Biochemist: The target is a bacterial DUF2185 domain-containing protein, with this sequence: MGRRVRAGDRSILDVLLGMDKQFKLGPDDLRPLATGRGGCVATDGIVVDGRLVGVMIREATNRPNDSGWMFEGAGESPEEVTDRSRWGVYDVNTIANYDPAIIEHLDAPPGTVCLRDPSGIIRLPEGAARAFLSRE

The starting minibinder is: MSEREKAYEEIEKEFEKLGLKDAGYAVVDDLLEIPDDKEALEKLQKQLKELYEKNKKSRKAPVILKIIAAVETLLKELSQ

Computed backbone of the complex, before any changes:
């Protein structure tokens, strides 16, 4: 099984690959819910399939327009989330339009891991977050 | 305006024509973060040229060409 794509793995080629996708929300559907937060990486489960966010992870970044966030859709299989062709680069605001529940977590520091459960998006305690990242 | 700055502006303009302004900003940020490393830039150049050949007829082609031009500018500056 391949590994999960992270914010630090972003490349120019990933942006170019994302240009061909059939997005669930078009430009006219997007509202300014979380503007000015920079870019992120996210899976097709969200932007093509329209799923809510199931996992969100923040890593440190040196890029001025990079938030460091990575987002996966709820219910995506290990095969889906490790398939690099199913990842793209987007504005954080775009992902917030797919799932506004992420907004309350966007100021969380690098190293943060949040998971979806029936009550919403739950921030993992620091130790659990480290354990999650080392297995993933 | 420097040649590098002109190259970045042209990338942003091409993305904007497609309604992808934020993707354009992301590409320019990545170019700004590329280390001054000739081998890394030459690898990226090869990858971009291969992608261009596969996508000559798509809306991506003009964007890829502008990115290639920016990488060529960066490589030229490293040889000075």
């Amino acid at each position: 099984m391949g590994r999960r794509v992270r914010a630090g793995d972003r490349s120019i080629l990933d942006v170019l690959l994302g240009m061909d996708k059939q997005f669930k929300l078009g430009p006219d559907d997007l509202r300014p819910l979380a503007t000015g937060r920079g870019g992120c990486v996210a899976t097709d489960g969200i932007v093509v399939d329209g799923r809510l966010v199931g996992v969100m992870i923040r890593e440190a970044t040196n890029r001025p327009n990079d938030s460091g966030w990575m987002f996966e859709g709820a219910g995506e299989s290990p095969e889906e989330v490790t398939d690099r062709s199913r990842w793209g680069v987007y504005d954080v605001n775009t992902i917030a339009n797919y799932d506004p529940a992420i907004i309350e977590h966007l100021d969380a520091p690098p190293g943060t891991v949040c998971l979806r459960d029936p009550s919403g998006i739950i921030r993992l305690p620091e130790g659990a977050a480290r354990a999650f990242l080392s297995r993933e | 305006m420097s040649e590098r700055e002109k190259a970045y502006e042209e990338i942003e303009k091409e993305f904007e024509k497609l309604g992808l302004k934020d993707a354009g900003y992301a590409v320019v940020d990545d170019l700004l973060e590329i280390p001054d490393d000739k081998e890394a830039l030459e690898k990226l150049q090869k990858q971009l040229k291969e992608l261009y050949e596969k996508n000559k007829k798509s809306r991506k082609a003009p964007v890829i060409l502008k990115i290639i031009a920016a990488v060529e500018t960066l490589l030229k500056e490293l040889s000075q």

Structural biologist: All the structures, and the effect of every mutation, are computed predictions rather than measurements.

Biochemist: Does D29H/D30W/E33Y in the binder help or hurt?

Structural biologist: It is predicted to hurt. In the starting design, D30 on helix 2 forms salt bridges with the target's R10 and R63 and rests against its I12, while D29 and E33 only graze the target. The variant has no reliable pose. Removing three carboxylates near two arginines may be the problem, or the added bulk may be.

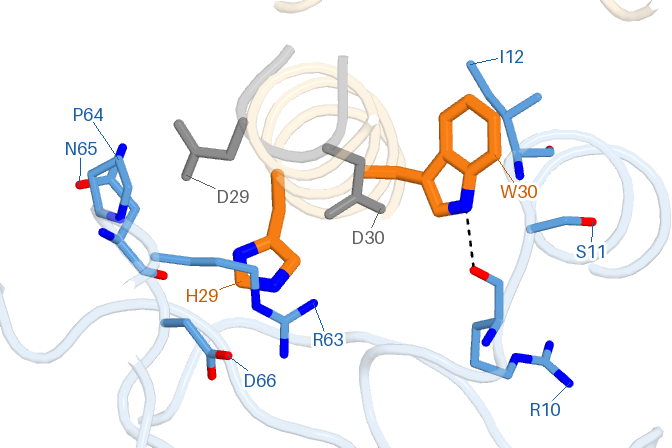
D30W and D29H near target R10, I12, R63 and N65, with old side chains gray, new ones orange and target residues blue. Here and below, any dashes link polar atoms that lie close in one sampled model; the text goes by what most predictions agree on, which may be fewer bonds.

Biochemist: Should I expect L20F/Y25E to boost binding?

Structural biologist: No, expect essentially no change. Loop residue 20 lies against target M19 as either leucine or phenylalanine. Y25 only brushes target N65, and the glutamate replacing it sits near the like charge of target D91. The starting design stays.

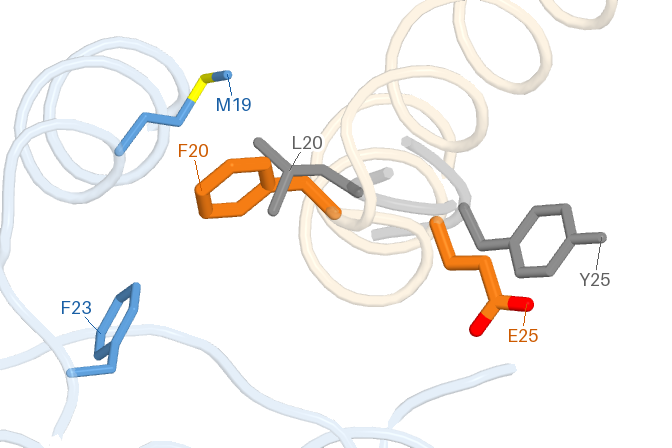
L20F and Y25E, with target M19 and F23.

Biochemist: Predict the effect of V27Y/K60V/I67W on complex formation.

Structural biologist: It is predicted to be disfavored. V27 and I67 normally cover a hydrophobic patch formed by target I12, V15 and L16. K60 hydrogen-bonds to the backbone of target L16 and pairs with target D20, neither of which a valine side chain can do. The large aromatics may also crowd the patch, but there is no dependable pose to confirm that.

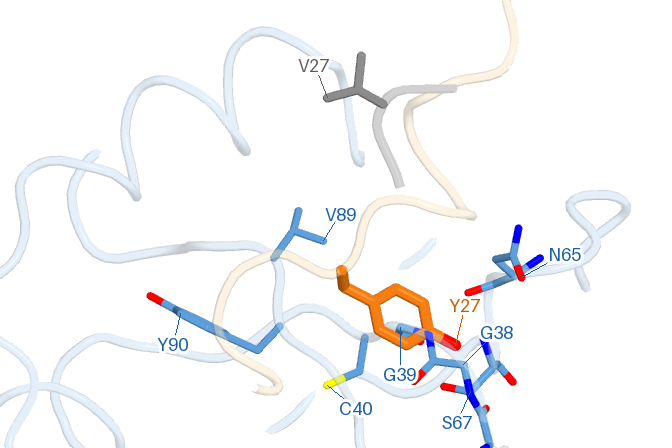
V27Y laid onto the earlier design's pose, with target G39, N65, V89 and Y90.

Biochemist: Is binding diminished in the L20Y/V27M/K60N variant?

Structural biologist: Yes, predicted binding is diminished. The original residues all meet the target stretch from I12 to D20, and the variant's placement is uncertain. Asparagine is short and neutral, so it cannot keep the salt bridge to target D20, though the larger residues at 20 and 27 could share the blame.

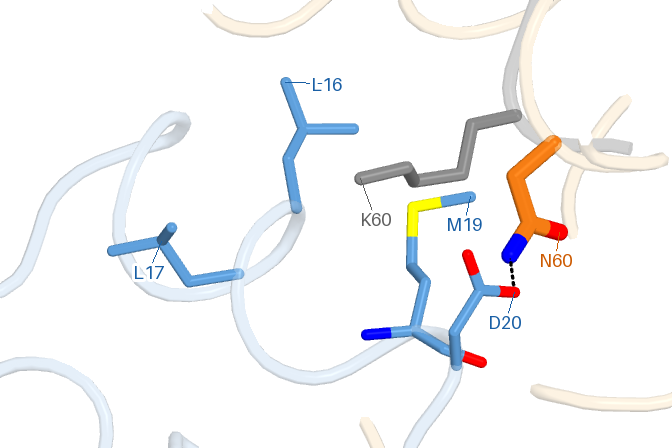
K60N, with target L16, L17, M19 and D20.

Biochemist: Would D30E/Q47N/N55S be a gain or a loss?

Structural biologist: Neither, according to the prediction. E30 keeps the contact with target I12 and the salt bridge to R63, but not the one to R10. N47 touches target L13 as glutamine does, and position 55 has no lasting contact either way. The starting design remains the best so far.

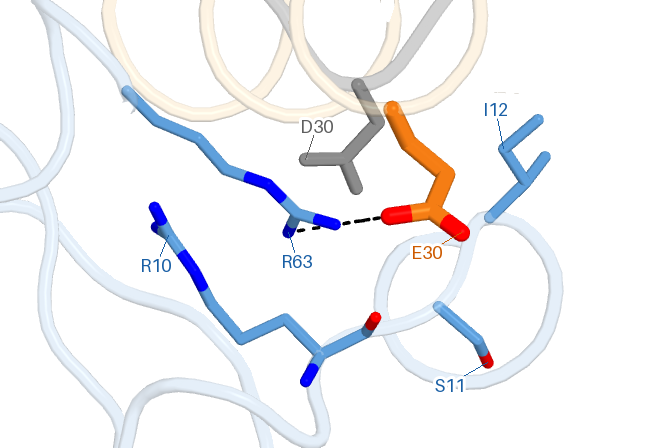
D30E, with target R10, I12 and R63.

Biochemist: Does L20I/K60R/I67E help or hurt?

Structural biologist: It hurts predicted binding, and no trustworthy pose emerges. L20I and K60R preserve the general chemistry beside target M19 and D20. I67E, however, puts a charge where isoleucine meets target I12 and L16. Burying a carboxylate is costly, so I suspect that mutation, though it is not tested alone.

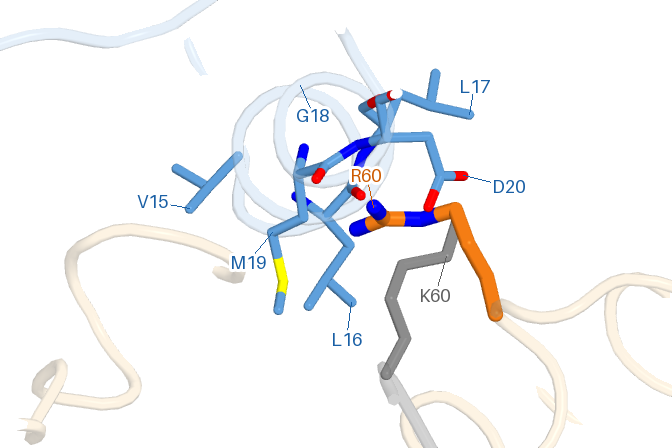
K60R laid onto the earlier design's pose, with target L16, M19 and D20.

Biochemist: Should I expect a boost from D30Q/L65I?

Structural biologist: No, expect about the same binding, so neither is kept. Q30 trades both salt bridges for a hydrogen bond to the backbone of target R10 and still leans on target I12. Position 65 makes no persistent contact. A charge at 30 therefore seems dispensable if another polar interaction replaces it.

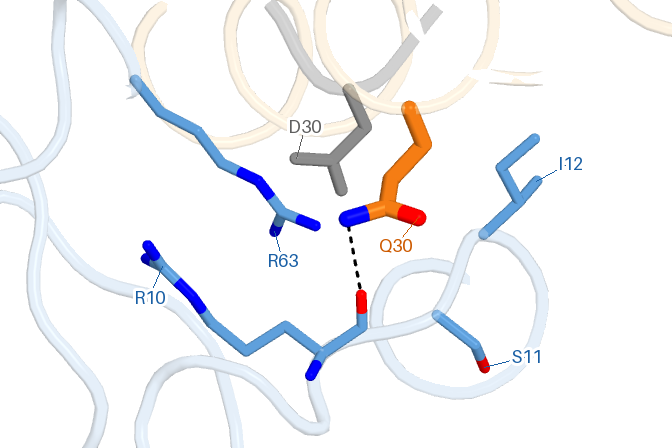
D30Q, with target R10, I12 and R63.

Biochemist: What does E9A/D30E/S79G do to complex formation?

Structural biologist: It is predicted to favor it, making this the best design so far. E30 again touches target I12 and pairs with R63, giving up R10. Positions 9 and 79 have no steady contact before or after. Since D30E also appears in a variant that makes no difference, these contacts don't explain the gain. All three mutations carry forward.

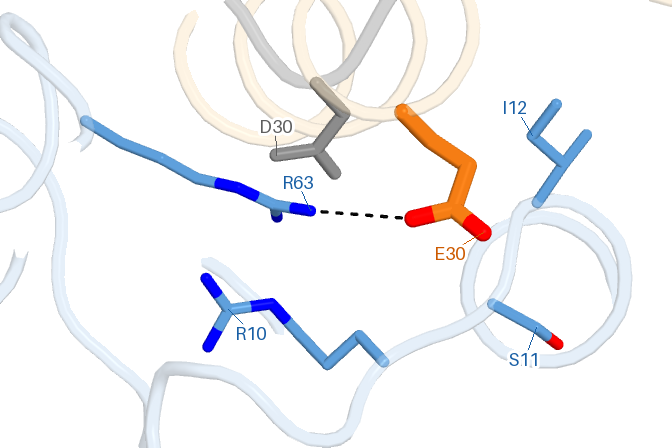
D30E beside target R10, S11, I12 and R63.

Biochemist: Is binding diminished when Y25L/D29S/E33Q is added?

Structural biologist: Yes, the prediction is weaker binding. In the best design so far, these residues engage more closely than at the start: Y25 lies against target N65, D29 against target R63, and E33 forms a salt bridge with that arginine. The variant cannot be placed reliably. Losing two acids around R63 is a plausible cause, as in the first variant.

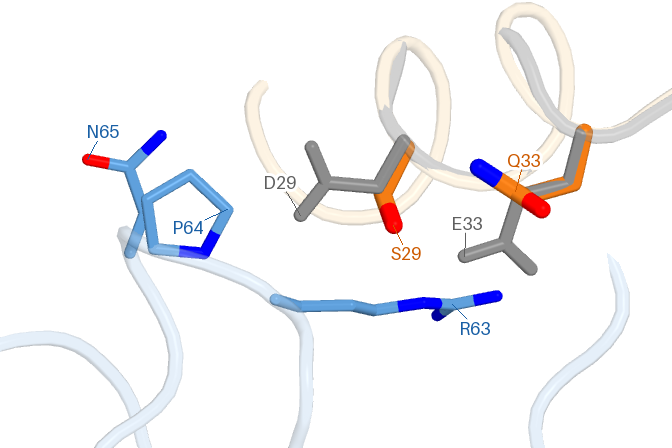
E33Q and D29S laid onto the earlier design's pose, with target R63, P64 and N65.

Biochemist: Would L20F/D22A be a gain or a loss?

Structural biologist: A large predicted gain, and both mutations are kept. D22 holds a negative charge close to target D91. Alanine removes it, while still touching target Y90 and D91 and making a backbone hydrogen bond to D91. F20 meets target M19 and F23, as leucine does. Relief of repulsion is the likeliest explanation, although no variant isolates D22A.

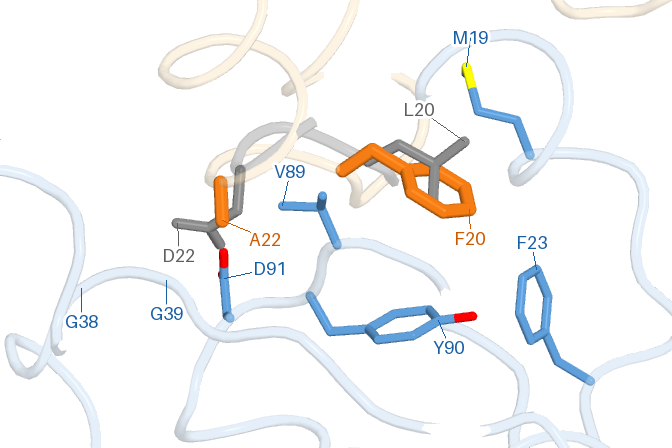
D22A and L20F, with target M19, F23, Y90 and D91.

Biochemist: Does Y25E/E42K help or hurt?

Structural biologist: Neither, as modelled, so it is set aside. Glutamate at 25 takes over the tyrosine's contact with target N65, and position 42 on helix 3 has no stable contact with either charge.

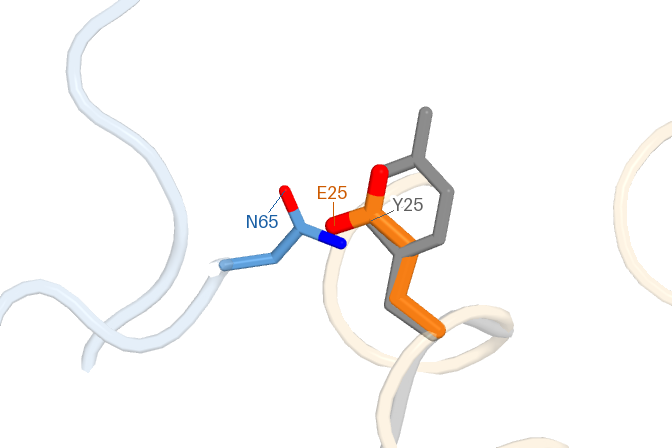
Y25E, with target N65.

Biochemist: Should I expect A23N/Y25E/E30M to boost binding?

Structural biologist: No, expect a decline. N23 sits more firmly on target V15 than alanine does, and M30 spreads over target R10, S11, I12 and V15. But the salt bridge from 30 to target R63 is gone, and E25, still against target N65, comes near the like charge of D91. The extra packing apparently fails to make up for poorer electrostatics.

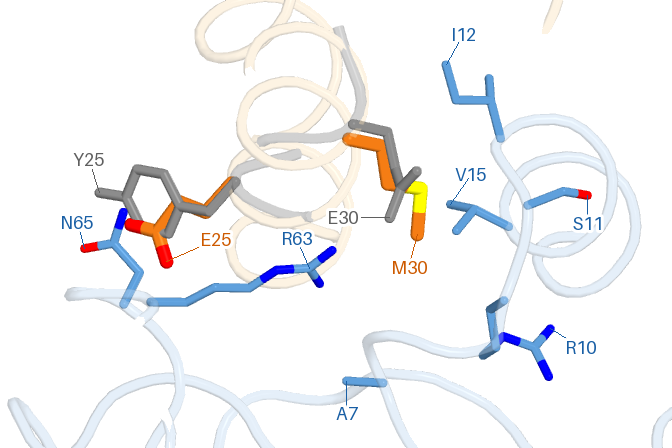
E30M and Y25E, with target R10, I12, V15, R63 and N65.

Biochemist: Predict the outcome of Y25E/P35S for complex formation.

Structural biologist: It is predicted to leave it about the same. Residue 25 stays against target N65, and loop residue 35 has no steady contact in either form. The binder's L44 picks up a contact with target I12, without evident benefit. The best design so far is unchanged.

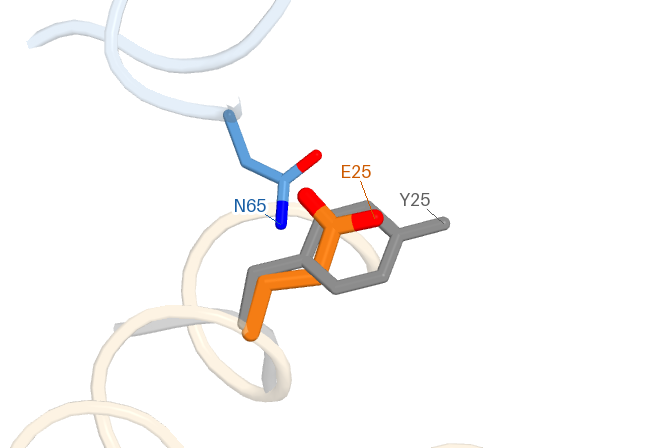
Y25E beside target N65.

Biochemist: Is binding diminished in the E12I/Y25E/N55S variant?

Structural biologist: No, it is predicted to be enhanced, and all three mutations carry forward. Binder position 12 makes no lasting contact either way, E25 retains target N65, and S55 loses a faint touch on target D20. Elsewhere, binder K21 gains a backbone hydrogen bond to target D91, while A22 loses its contact with target Y90. A small shift at the start of helix 2 may be responsible, but the mutated residues' own contacts don't account for the gain.

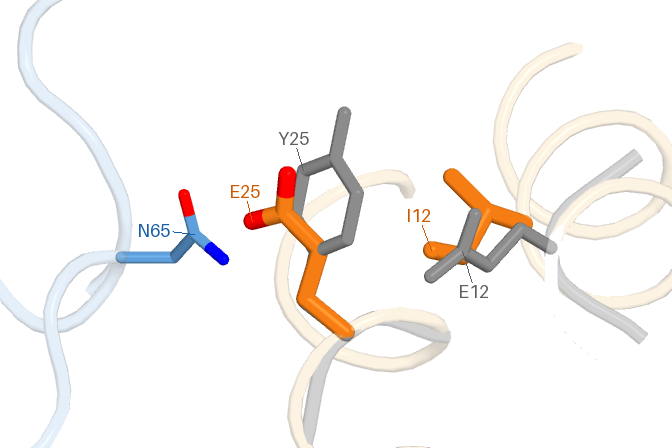
Y25E and E12I, with target N65.

Biochemist: Would K21G/E25T be a gain or a loss?

Structural biologist: A predicted loss. T25 still meets target N65, but G21 loses the backbone hydrogen bond and only skims target D91. Glycine is flexible and a poor helix former, so it may loosen the backbone that presents that bond. Threonine could contribute too.

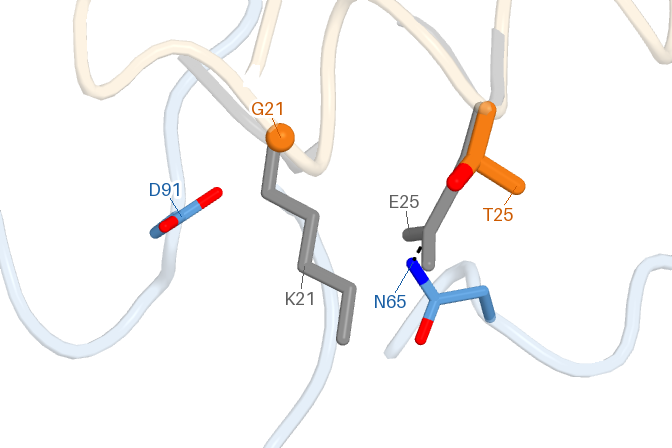
E25T and K21G, with target N65 and D91.

Biochemist: Does D29Y/K60H help or hurt?

Structural biologist: Neither, by prediction, and it is not kept. Y29 lies against target R63 as aspartate does. H60 still touches target M19 and D20, but loses the salt bridge and the hydrogen bond to the L16 backbone. Binder F15 also leaves target V15, and binder R59 loses its hydrogen bond to the M19 backbone. The contacts don't explain why these losses cost so little.

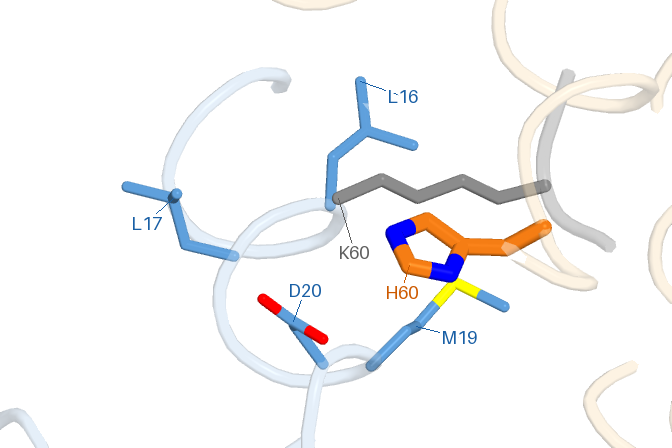
K60H, with target L16, M19 and D20.

Biochemist: Which design is best overall?

Structural biologist: The one carrying E9A/E12I/L20F/D22A/Y25E/D30E/N55S/S79G, which is predicted to bind far better than the start, with a confidently modelled interface: MSEREKAYAEIIKEFEKLGFKAAGEAVVDELLEIPDDKEALEKLQKQLKELYEKSKKSRKAPVILKIIAAVETLLKELGQ

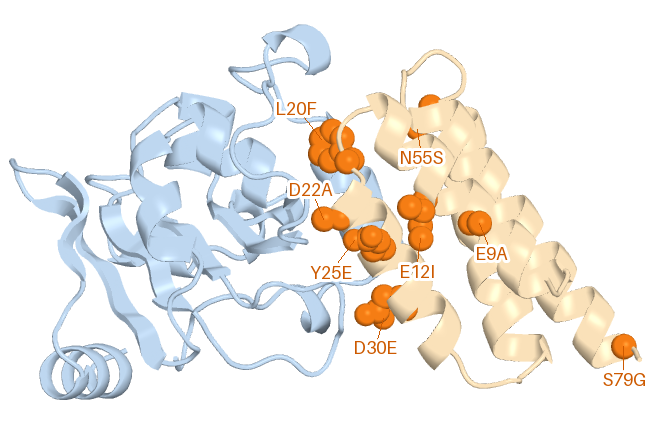
The whole final complex, with the target pale blue, the binder pale orange and side chains that differ from the start as orange spheres.

Biochemist: So what does this target want from a binder?

Structural biologist: The predictions favor a hydrophobic center. Aliphatic V27, L31, L51, I64 and I67 cover the target's I12, V15 and L16, while F15 and F20 meet its M19, with F20 also reaching its F23 and Y90. At the rim, K60 pairs with target D20, although a variant with histidine there is tolerated.

Around target R63, they favor glutamates at 30 and 33, though glutamine at 30 and tyrosine at 29 appear acceptable. Near target D91, they favor a small, uncharged residue at 22 and backbone hydrogen bonds from 21 and 22. Either tyrosine or glutamate at 25 can rest on target N65.

They argue against an acid at 22, glycine at 21, methionine at 30, larger residues at 27, bulk or charge at 67, and removing the acids at 29 and 33 together. Each of these is an inference, because every variant combines several mutations.